# Editing a minibinder against a bacterial NIPSNAP domain-containing protein

The target was a NIPSNAP domain-containing protein from bacteria, possibly a single domain of it.

Target sequence: MKYLLLTLITFSFMSFSQEEEPSRELADGVIELTTVKVKTNFLGEYLDGIEKTWVAAAKIQEELGIISGYNVYVGNDGSTVYLAMTYPSWANKGPWSEEQIAAFQEKYRATISEDDGTALSQGYEDIREIVSVELITRLVFN

Starting minibinder sequence: SELAKKFEKRSKEYDRLMREFIDDPNAKFSDDEKDEIEDGVDFANEIDAEIDAADDASADMAKLRDAVLYFRSFLNYILLKNR

In silico complex, binder last:
């Protein structure tokens, strides 16, 4: 089947008209979606904390071109938080190079000390549960 | 850990397929290659079950879970793009 295959799509002129656009397509890239359940009355504390940790890290990753965007969603149940990082490619979601690690760490440490960041992250275990982490792809309907 | 070594050894067999797709997101794979990718997904599911059974909340186990999630999710994405 080695000969098939790439050139036959270009030969679809015969049934023509034009190549049909598929009714739906997977977008390039991947979104990491984390669903968080926060203890009653701790939502404000959690959001204040992640501003200095998760959100600060996301802003740096966006600055470095590792992600193309991020979003935080608050559920109208008052206790659910959705954390989304958008990676423009599967390679971007993969392991970072040494240069990326070093650049990230330098910028992140300028915003918060390692000890303070660790203390906040460890404190999250007392006020929230990570319900799921999923890698999802946008589906485009044409 | 032993589980991490087991995962790394088997997942490295997929490095070439995954790199080929990264280099060409429209890459098409043979039926034999798709079968191999499906076997990789099955392997990742087995490792997830072993991670769950270990009941180990360490940072090293969390890193392994993340690596398995990426591996399985990426292979499934490739299968979906190849139908």
């Amino acid at each position: 089947m080695k000969y098939l295959l790439l050139t036959l799509i270009t030969f679809s002129f015969m049934s023509f008209s034009q190549e049909e656009e598929p009714s739906r397509e997977l977008a390039d890239g991947v979104i990491e979606l984390t669903t968080v359940k926060v203890k009653t009355n701790f939502l404000g504390e959690y959001l204040d904390g992640i501003e200095k940790t998760w959100v600060a890290a996301a802003k740096i990753q966006e600055e470095l071109g590792i992600i193309s965007g991020y979003n935080v969603y608050v559920g109208n149940d008052g206790s659910t938080v959705y954390l989304a990082m958008t990676y423009p490619s599967w390679a971007n979601k993969g392991p970072w190079s040494e240069e990326q690690i070093a650049a990230f760490q330098e910028k992140y440490r300028a915003t918060i000390s390692e000890d303070d960041g660790t203390a906040l992250s460890q404190g999250y275990e007392d006020i929230r549960e990570i319900v799921s982490v999923e890698l999802i792809t946008r589906l485009v309907f044409n | 850990s032993e589980l991490a070594k087991k995962f790394e050894k088997r997942s490295k067999e997929y490095d070439r397929l995954m790199r080929e797709f990264i280099d060409d997101p429209n890459a098409k794979f043979s039926d034999d290659e798709k079968d191999e990718i499906e076997d990789g997904v099955d392997f990742a599911n087995e490792i997830d079950a072993e991670i769950d059974a270990a009941d180990d909340a360490s940072a090293d186990m969390a890193k392994l879970r993340d690596a398995v999630l990426y591996f399985r999710s990426f292979l499934n994405y490739i299968l979906l793009k190849n139908r």

All structures and binding effects here were computed, and it would take experiments to confirm them.

## Step 1: Y77W and K81R

The binder edits Y77W and K81R ranked far worse than the starting design. On the binder's third helix, Y77 had packed against target L26, W90 and T137 and hydrogen-bonded to the A27 backbone, while binder K81 had rested on target L26. The variant could not be placed reliably on the target. Tryptophan may have been too bulky, though neither edit was tested alone.

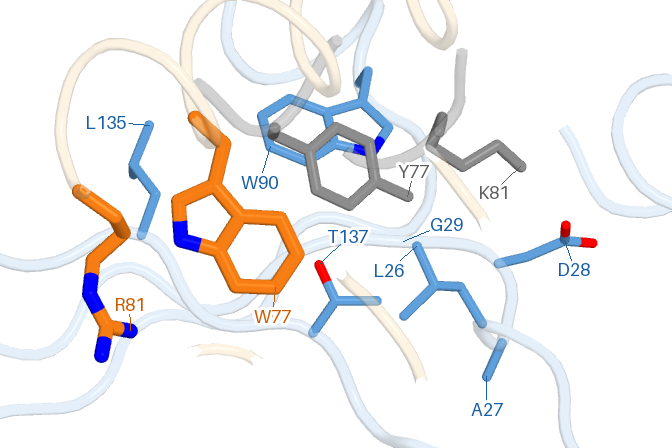
Y77W and K81R are shown with old side chains in gray, new ones in orange, and target residues including L26, D28 and W90 in blue. Dashes in these pictures mark polar contacts in a single prediction; the discussion ignores those that don't recur across predictions.

## Step 2: E13D, R19E and F21M

With E13D, R19E and F21M, the design ranked about the same, and the start remained the running best. None of these first-helix positions held a consistent target contact before or after. A salt bridge appeared between binder K81 and target D28, without evident benefit.

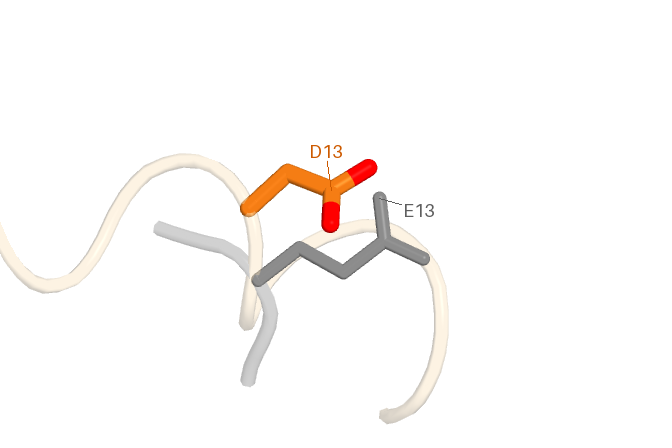
E13D is shown with no target residue near enough to draw.

## Step 3: L69V, Y70K and Y77W

Combining L69V, Y70K and Y77W made the design rank far worse. Binder L69, also on the third helix, had lain against target V133 and L135. Binder Y70 had covered target W90, K93, G94 and L135 and hydrogen-bonded to the W90 backbone. No dependable binding arrangement emerged. Shortening the leucine and replacing a ring with a charged chain plausibly disrupted the packing, but Y77W could also have contributed.

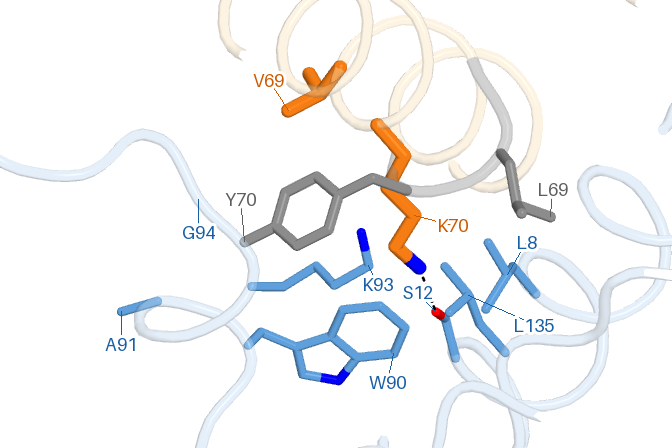
Y70K and L69V are shown with target residues including W90, K93, G94 and L135.

## Step 4: F21H and P25K

The pair F21H and P25K ranked better, and both edits were carried forward into the new running best. Binder P25, in a loop, had made no regular contact, whereas K25 lay against target D28 and formed a salt bridge with it. Binder position 21 still did not engage the target, and K81 lost its packing against target L26. A flexible, positive side chain suited the acidic neighbor and may explain the gain, although the edits were not separated.

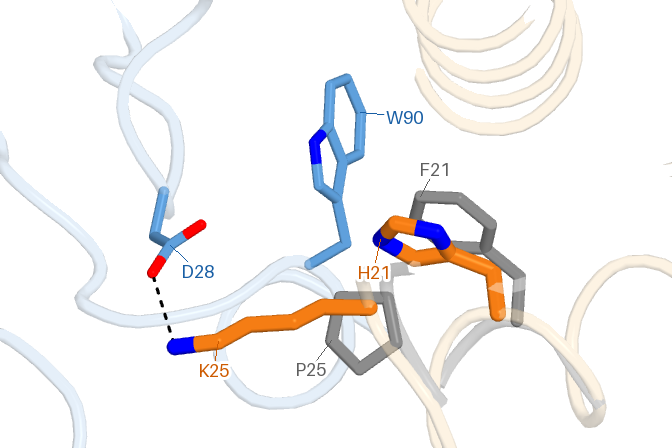
P25K and F21H are shown with target D28 and W90.

## Step 5: E20K, F29Y and D66S

Adding E20K, F29Y and D66S gave a design that ranked better and became the running best, with all three edits kept. These binder positions sat in the first helix, a loop and the third helix, respectively. None touched the target consistently in either version, so the contacts did not explain the gain. The edits made the binder less negative, but whether that mattered was unresolved.

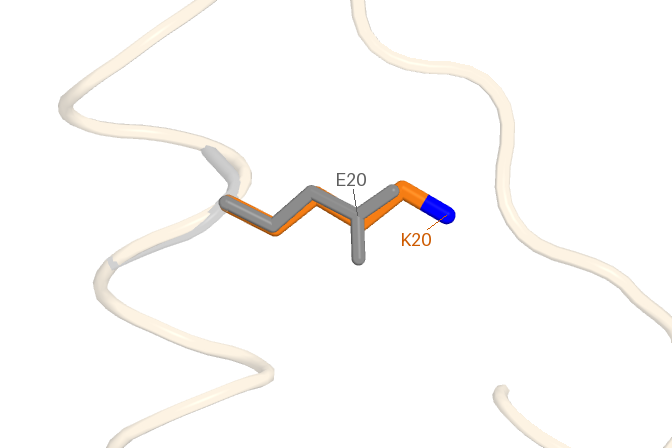
E20K is shown without target residues, as none lay close enough.

## Step 6: K25R, L69A and Y70S

The variant with K25R, L69A and Y70S ranked far worse than the running best. Its position on the target was too uncertain to assign contacts. Arginine preserved the loop's positive charge, so the likelier problem was that alanine and serine were too small to cover target V133, L135 and W90 as leucine and tyrosine had.

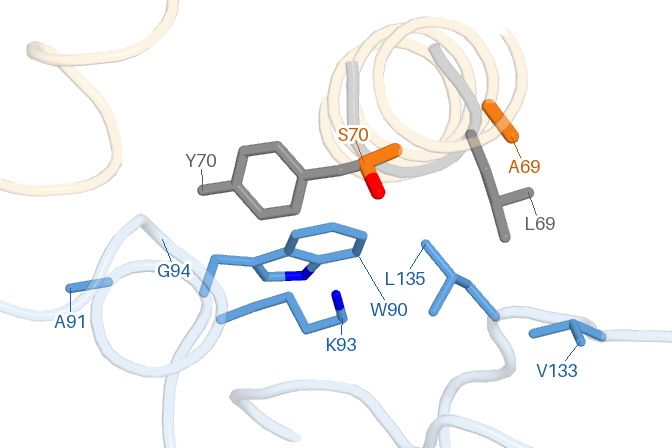
Y70S and L69A are shown with target residues including W90, K93, V133 and L135.

## Step 7: K25Y and L69F

Together, K25Y and L69F ranked far worse, and the prediction settled on no convincing complex. One edit removed the positive charge beside target D28, and the other put a rigid ring where leucine had fitted against target V133 and L135. Either could have hurt.

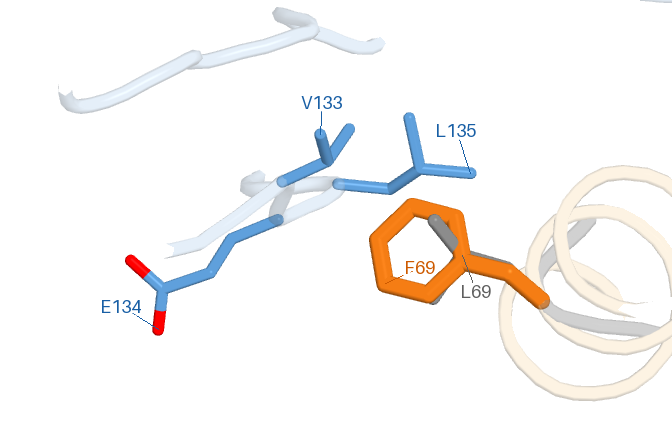
L69F is overlaid on the earlier design's pose, with target V133, E134 and L135.

## Step 8: A54L and A57S

After A54L and A57S, the ranking was essentially unchanged, and neither edit was kept. Binder position 54, in the second helix, and position 57, in a loop, had no lasting target contacts before or after. The added bulk and hydroxyl apparently had nothing on the target to act on.

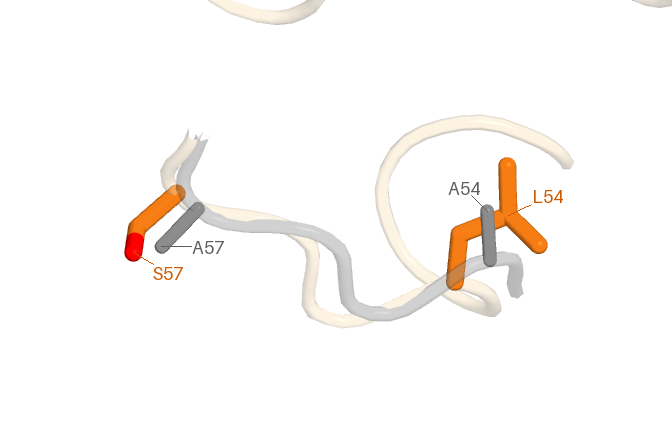
A54L and A57S are shown with no target residue within drawing range.

## Step 9: L69Y and L80F

Introducing L69Y and L80F left the design ranking far worse. Binder Y69 traded target V133 for E134, stayed on L135 and added a hydrogen bond to the L135 backbone. Binder F80 packed against target L26, which leucine had only grazed, and binder K81 gained a salt bridge to target D28. The added contacts did not translate into better predicted binding, perhaps because a large, partly polar ring fitted the aliphatic patch less well than leucine.

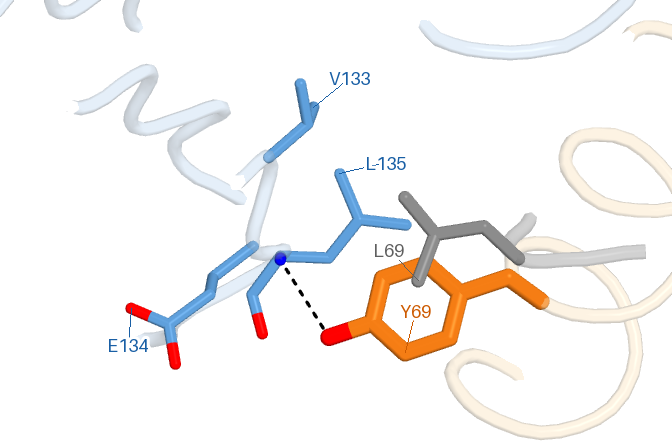
L69Y is shown with target V133, E134 and L135.

## Step 10: L69F and Y70V

L69F with Y70V ranked far worse. Binder F69 retained target V133 and L135 and added E134, while binder L80 settled against target L26. Binder V70, however, only brushed target W90, K93 and L135, and the hydrogen bond to W90 was gone. Losing the tyrosine seemed the clearest cost, although L69F had also been part of the drop in step 7.

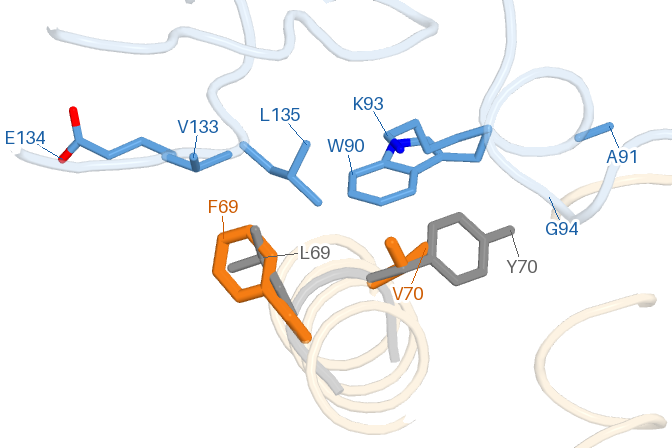
Y70V and L69F are shown with target residues including W90, K93, V133 and L135.

## Step 11: Y70F, L80F and K81M

The set Y70F, L80F and K81M ranked far worse. Binder F70 packed against target W90, K93, G94 and L135 but lacked the hydroxyl for the backbone hydrogen bond. Binder F80 and M81 both lay against target L26, with F80 also reaching L139, while binder I22 lost target A91. The extra nonpolar contact apparently failed to offset these losses, or itself disturbed the fit.

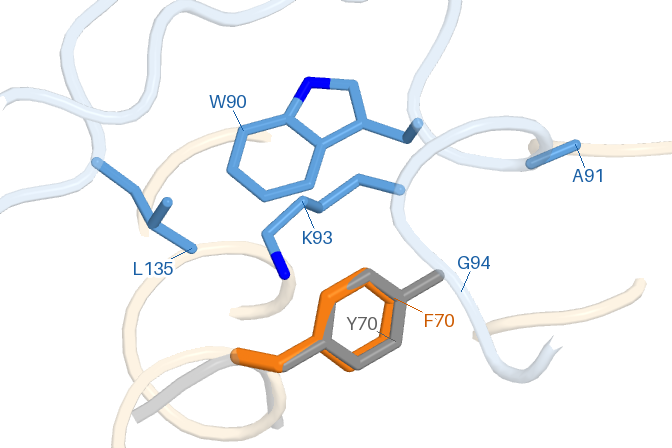
Y70F is shown with target W90, A91, K93, G94 and L135.

## Step 12: I22W and Y77K

With I22W and Y77K, the design ranked far worse and had no trustworthy bound position. Binder I22, on the first helix, had rested on target A91, where tryptophan may have been too large. Lysine at binder position 77 was probably a poor substitute for a ring lying against target L26, W90 and T137.

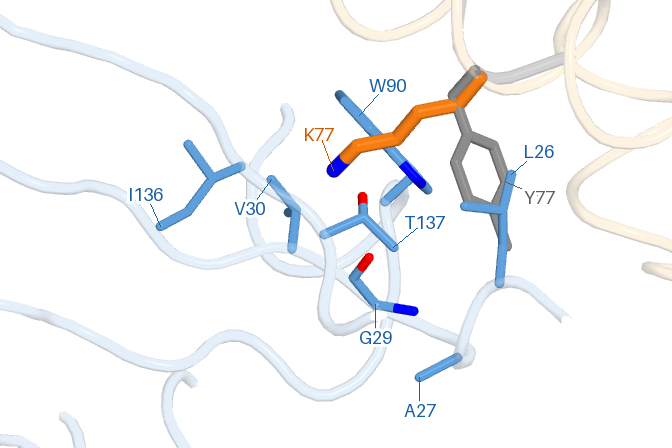
Y77K is overlaid on the earlier design's pose, with target residues including L26, A27, W90 and T137.

## Step 13: Y70Q, Y77F and K81R

Y70Q, Y77F and K81R together ranked far worse. Binder Q70 hydrogen-bonded to target K93, including its backbone, and packed against K93 and L135, but no longer met W90. Binder F77 kept the ring's packing and lost the bond to target A27, while binder R81 formed a salt bridge with target D28. Target W90 also lost binder S73 and gained binder I22. The new polar contacts seemingly could not replace what the tyrosines had supplied.

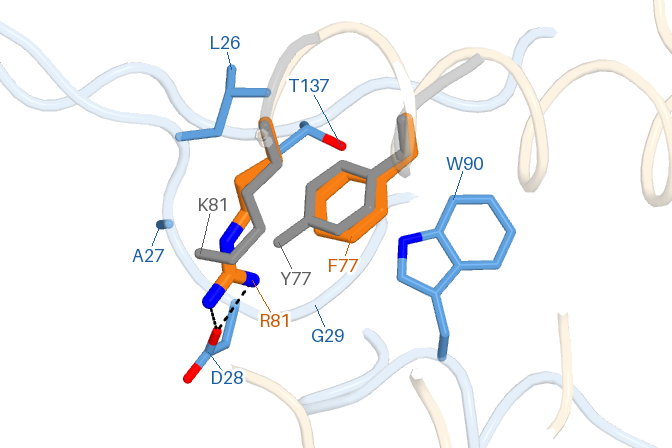
Y77F and K81R are shown with target residues including L26, A27, D28 and W90.

## Step 14: L69P and Y77R

The edits L69P and Y77R ranked far worse, and no reliable complex was predicted. Proline lacks the backbone NH that helps hold a helix together, so it may have distorted the binder's third helix beside target V133 and L135. Arginine also put a charge where tyrosine had met the largely nonpolar target L26 and W90.

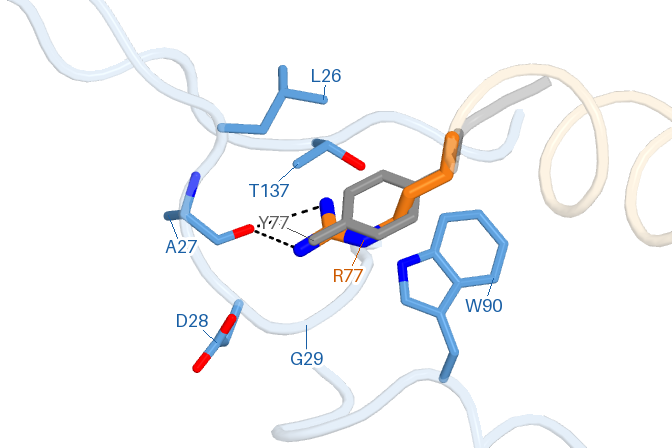
Y77R is shown with target residues including L26, A27, W90 and T137.

## Step 15: K5E, K25P and K34M

A design carrying K5E, K25P and K34M ranked about level with the running best and was not kept. Binder positions 5 and 34 had no consistent contacts either way. The restored P25 only skimmed target D28, but binder K81 formed a salt bridge to that aspartate. K81 may have compensated, or K25 may have mattered less than step 4 suggested.

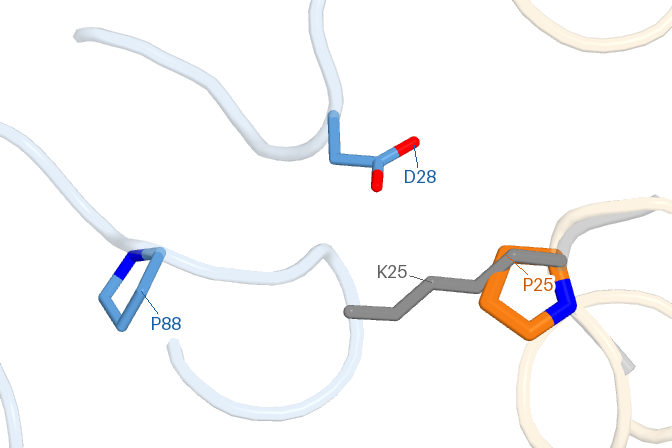
K25P is shown with target D28 and P88.

## Step 16: Y70W and Y77L

Pairing Y70W with Y77L ranked far worse and left the binder's placement uncertain. Both replacements were hydrophobic, but neither had tyrosine's shape or hydroxyl. That probably compromised the fit around target W90 and the backbone bonds to W90 and A27.

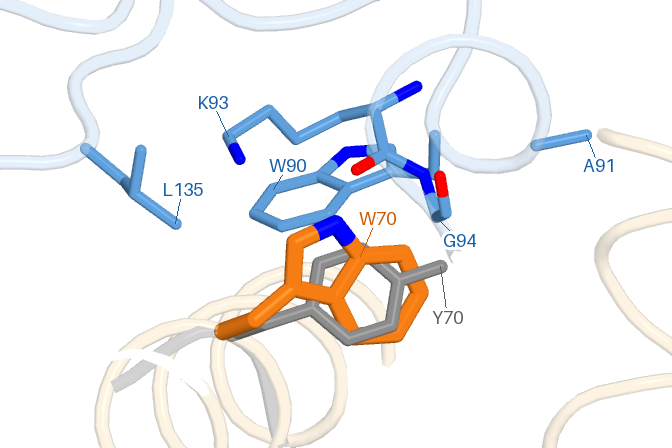
Y70W is overlaid on the earlier design's pose, with target residues including W90, K93 and G94.

## Step 17: Y70F and Y77W

Y70F plus Y77W ranked far worse. Binder F70 still packed against target W90, K93 and G94, and binder W77 kept target W90 and T137 but lost L26. Neither retained its backbone hydrogen bond, and a new salt bridge from binder K81 to target D28 did not rescue the design. Aromatic character alone appeared insufficient.

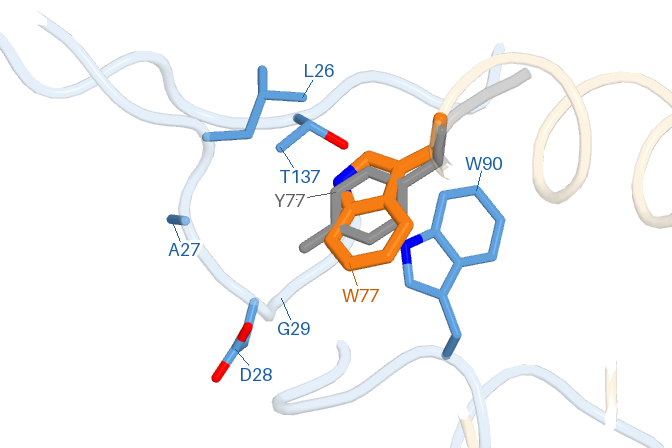
Y77W is shown with target residues including L26, A27, W90 and T137.

## Step 18: K25G and F74L

Following K25G and F74L, the design ranked worse. Binder G25 lost contact with target D28, while L74, on the third helix, still met target W90. Binder I22 also reached W90, and binder K81 formed a salt bridge with target D28. Because losing K25 had been tolerated in step 15, the missing phenyl ring was a reasonable suspect, though glycine could also have loosened the loop.

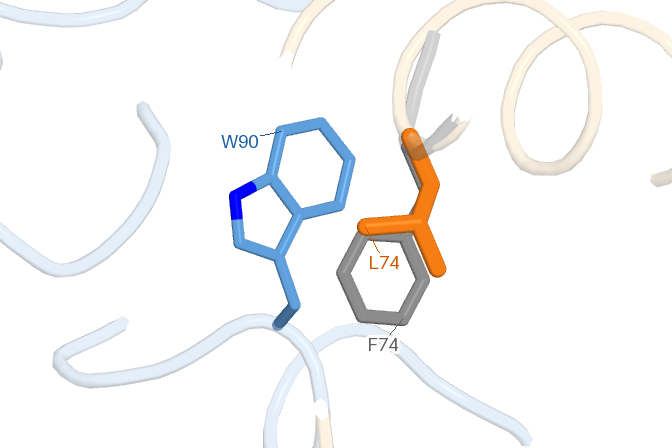
F74L is shown with target W90.

## Step 19: I22V and Y70F

I22V and Y70F ranked worse than the running best. The shorter binder V22 hardly reached target A91. Binder F70 kept the ring's packing and added target L135, but lost the hydrogen bond to the W90 backbone. This fitted a role for the tyrosine hydroxyl, although the shortening at position 22 could have shared the cost.

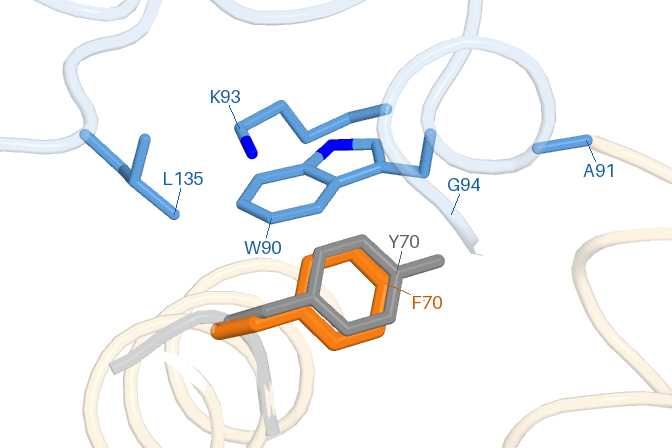
Y70F is shown alongside target W90, A91, K93, G94 and L135.

## The overall best design and what the target wants

The overall best was the design from step 5, carrying E20K, F21H, P25K, F29Y and D66S. It ranked better than the start, and its interface was predicted with moderate confidence.

Final sequence: SELAKKFEKRSKEYDRLMRKHIDDKNAKYSDDEKDEIEDGVDFANEIDAEIDAADDASADMAKLRSAVLYFRSFLNYILLKNR

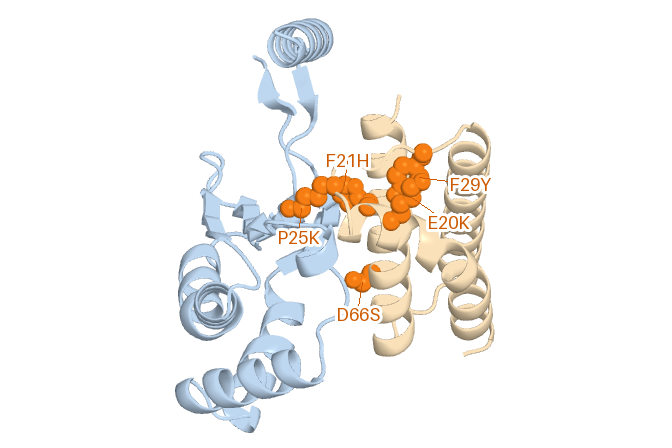
The final complex is shown with the target in pale blue, the binder in pale orange, and side chains differing from the start as orange spheres.

The predictions favored keeping the contact face of the binder's third helix intact. That meant tyrosines at 70 and 77, whose rings packed around target W90 and whose hydroxyls could bond to the target backbone at W90 and A27, respectively. It also meant leucine at 69 against target V133 and L135, and phenylalanine at 74 against target W90. The small binder S73 lay against target W90 and L135 but was never edited. Since edits always came in groups, these preferences were inferred from combinations.

Beyond that helix, the favored design had isoleucine at 22, long enough to reach target A91, and lysine at 25 beside target D28. The case for the lysine was weaker, as its salt bridge was absent from the final model and a variant with proline ranked similarly.

The predictions argued against shrinking, enlarging or putting proline at binder position 69, and against replacing either interface tyrosine, even with another aromatic residue. Extra bulk at 80 or a salt bridge from 81 never made up for such changes. They favored preserving the central packing and backbone hydrogen bonds while seeking gains at positions outside that core.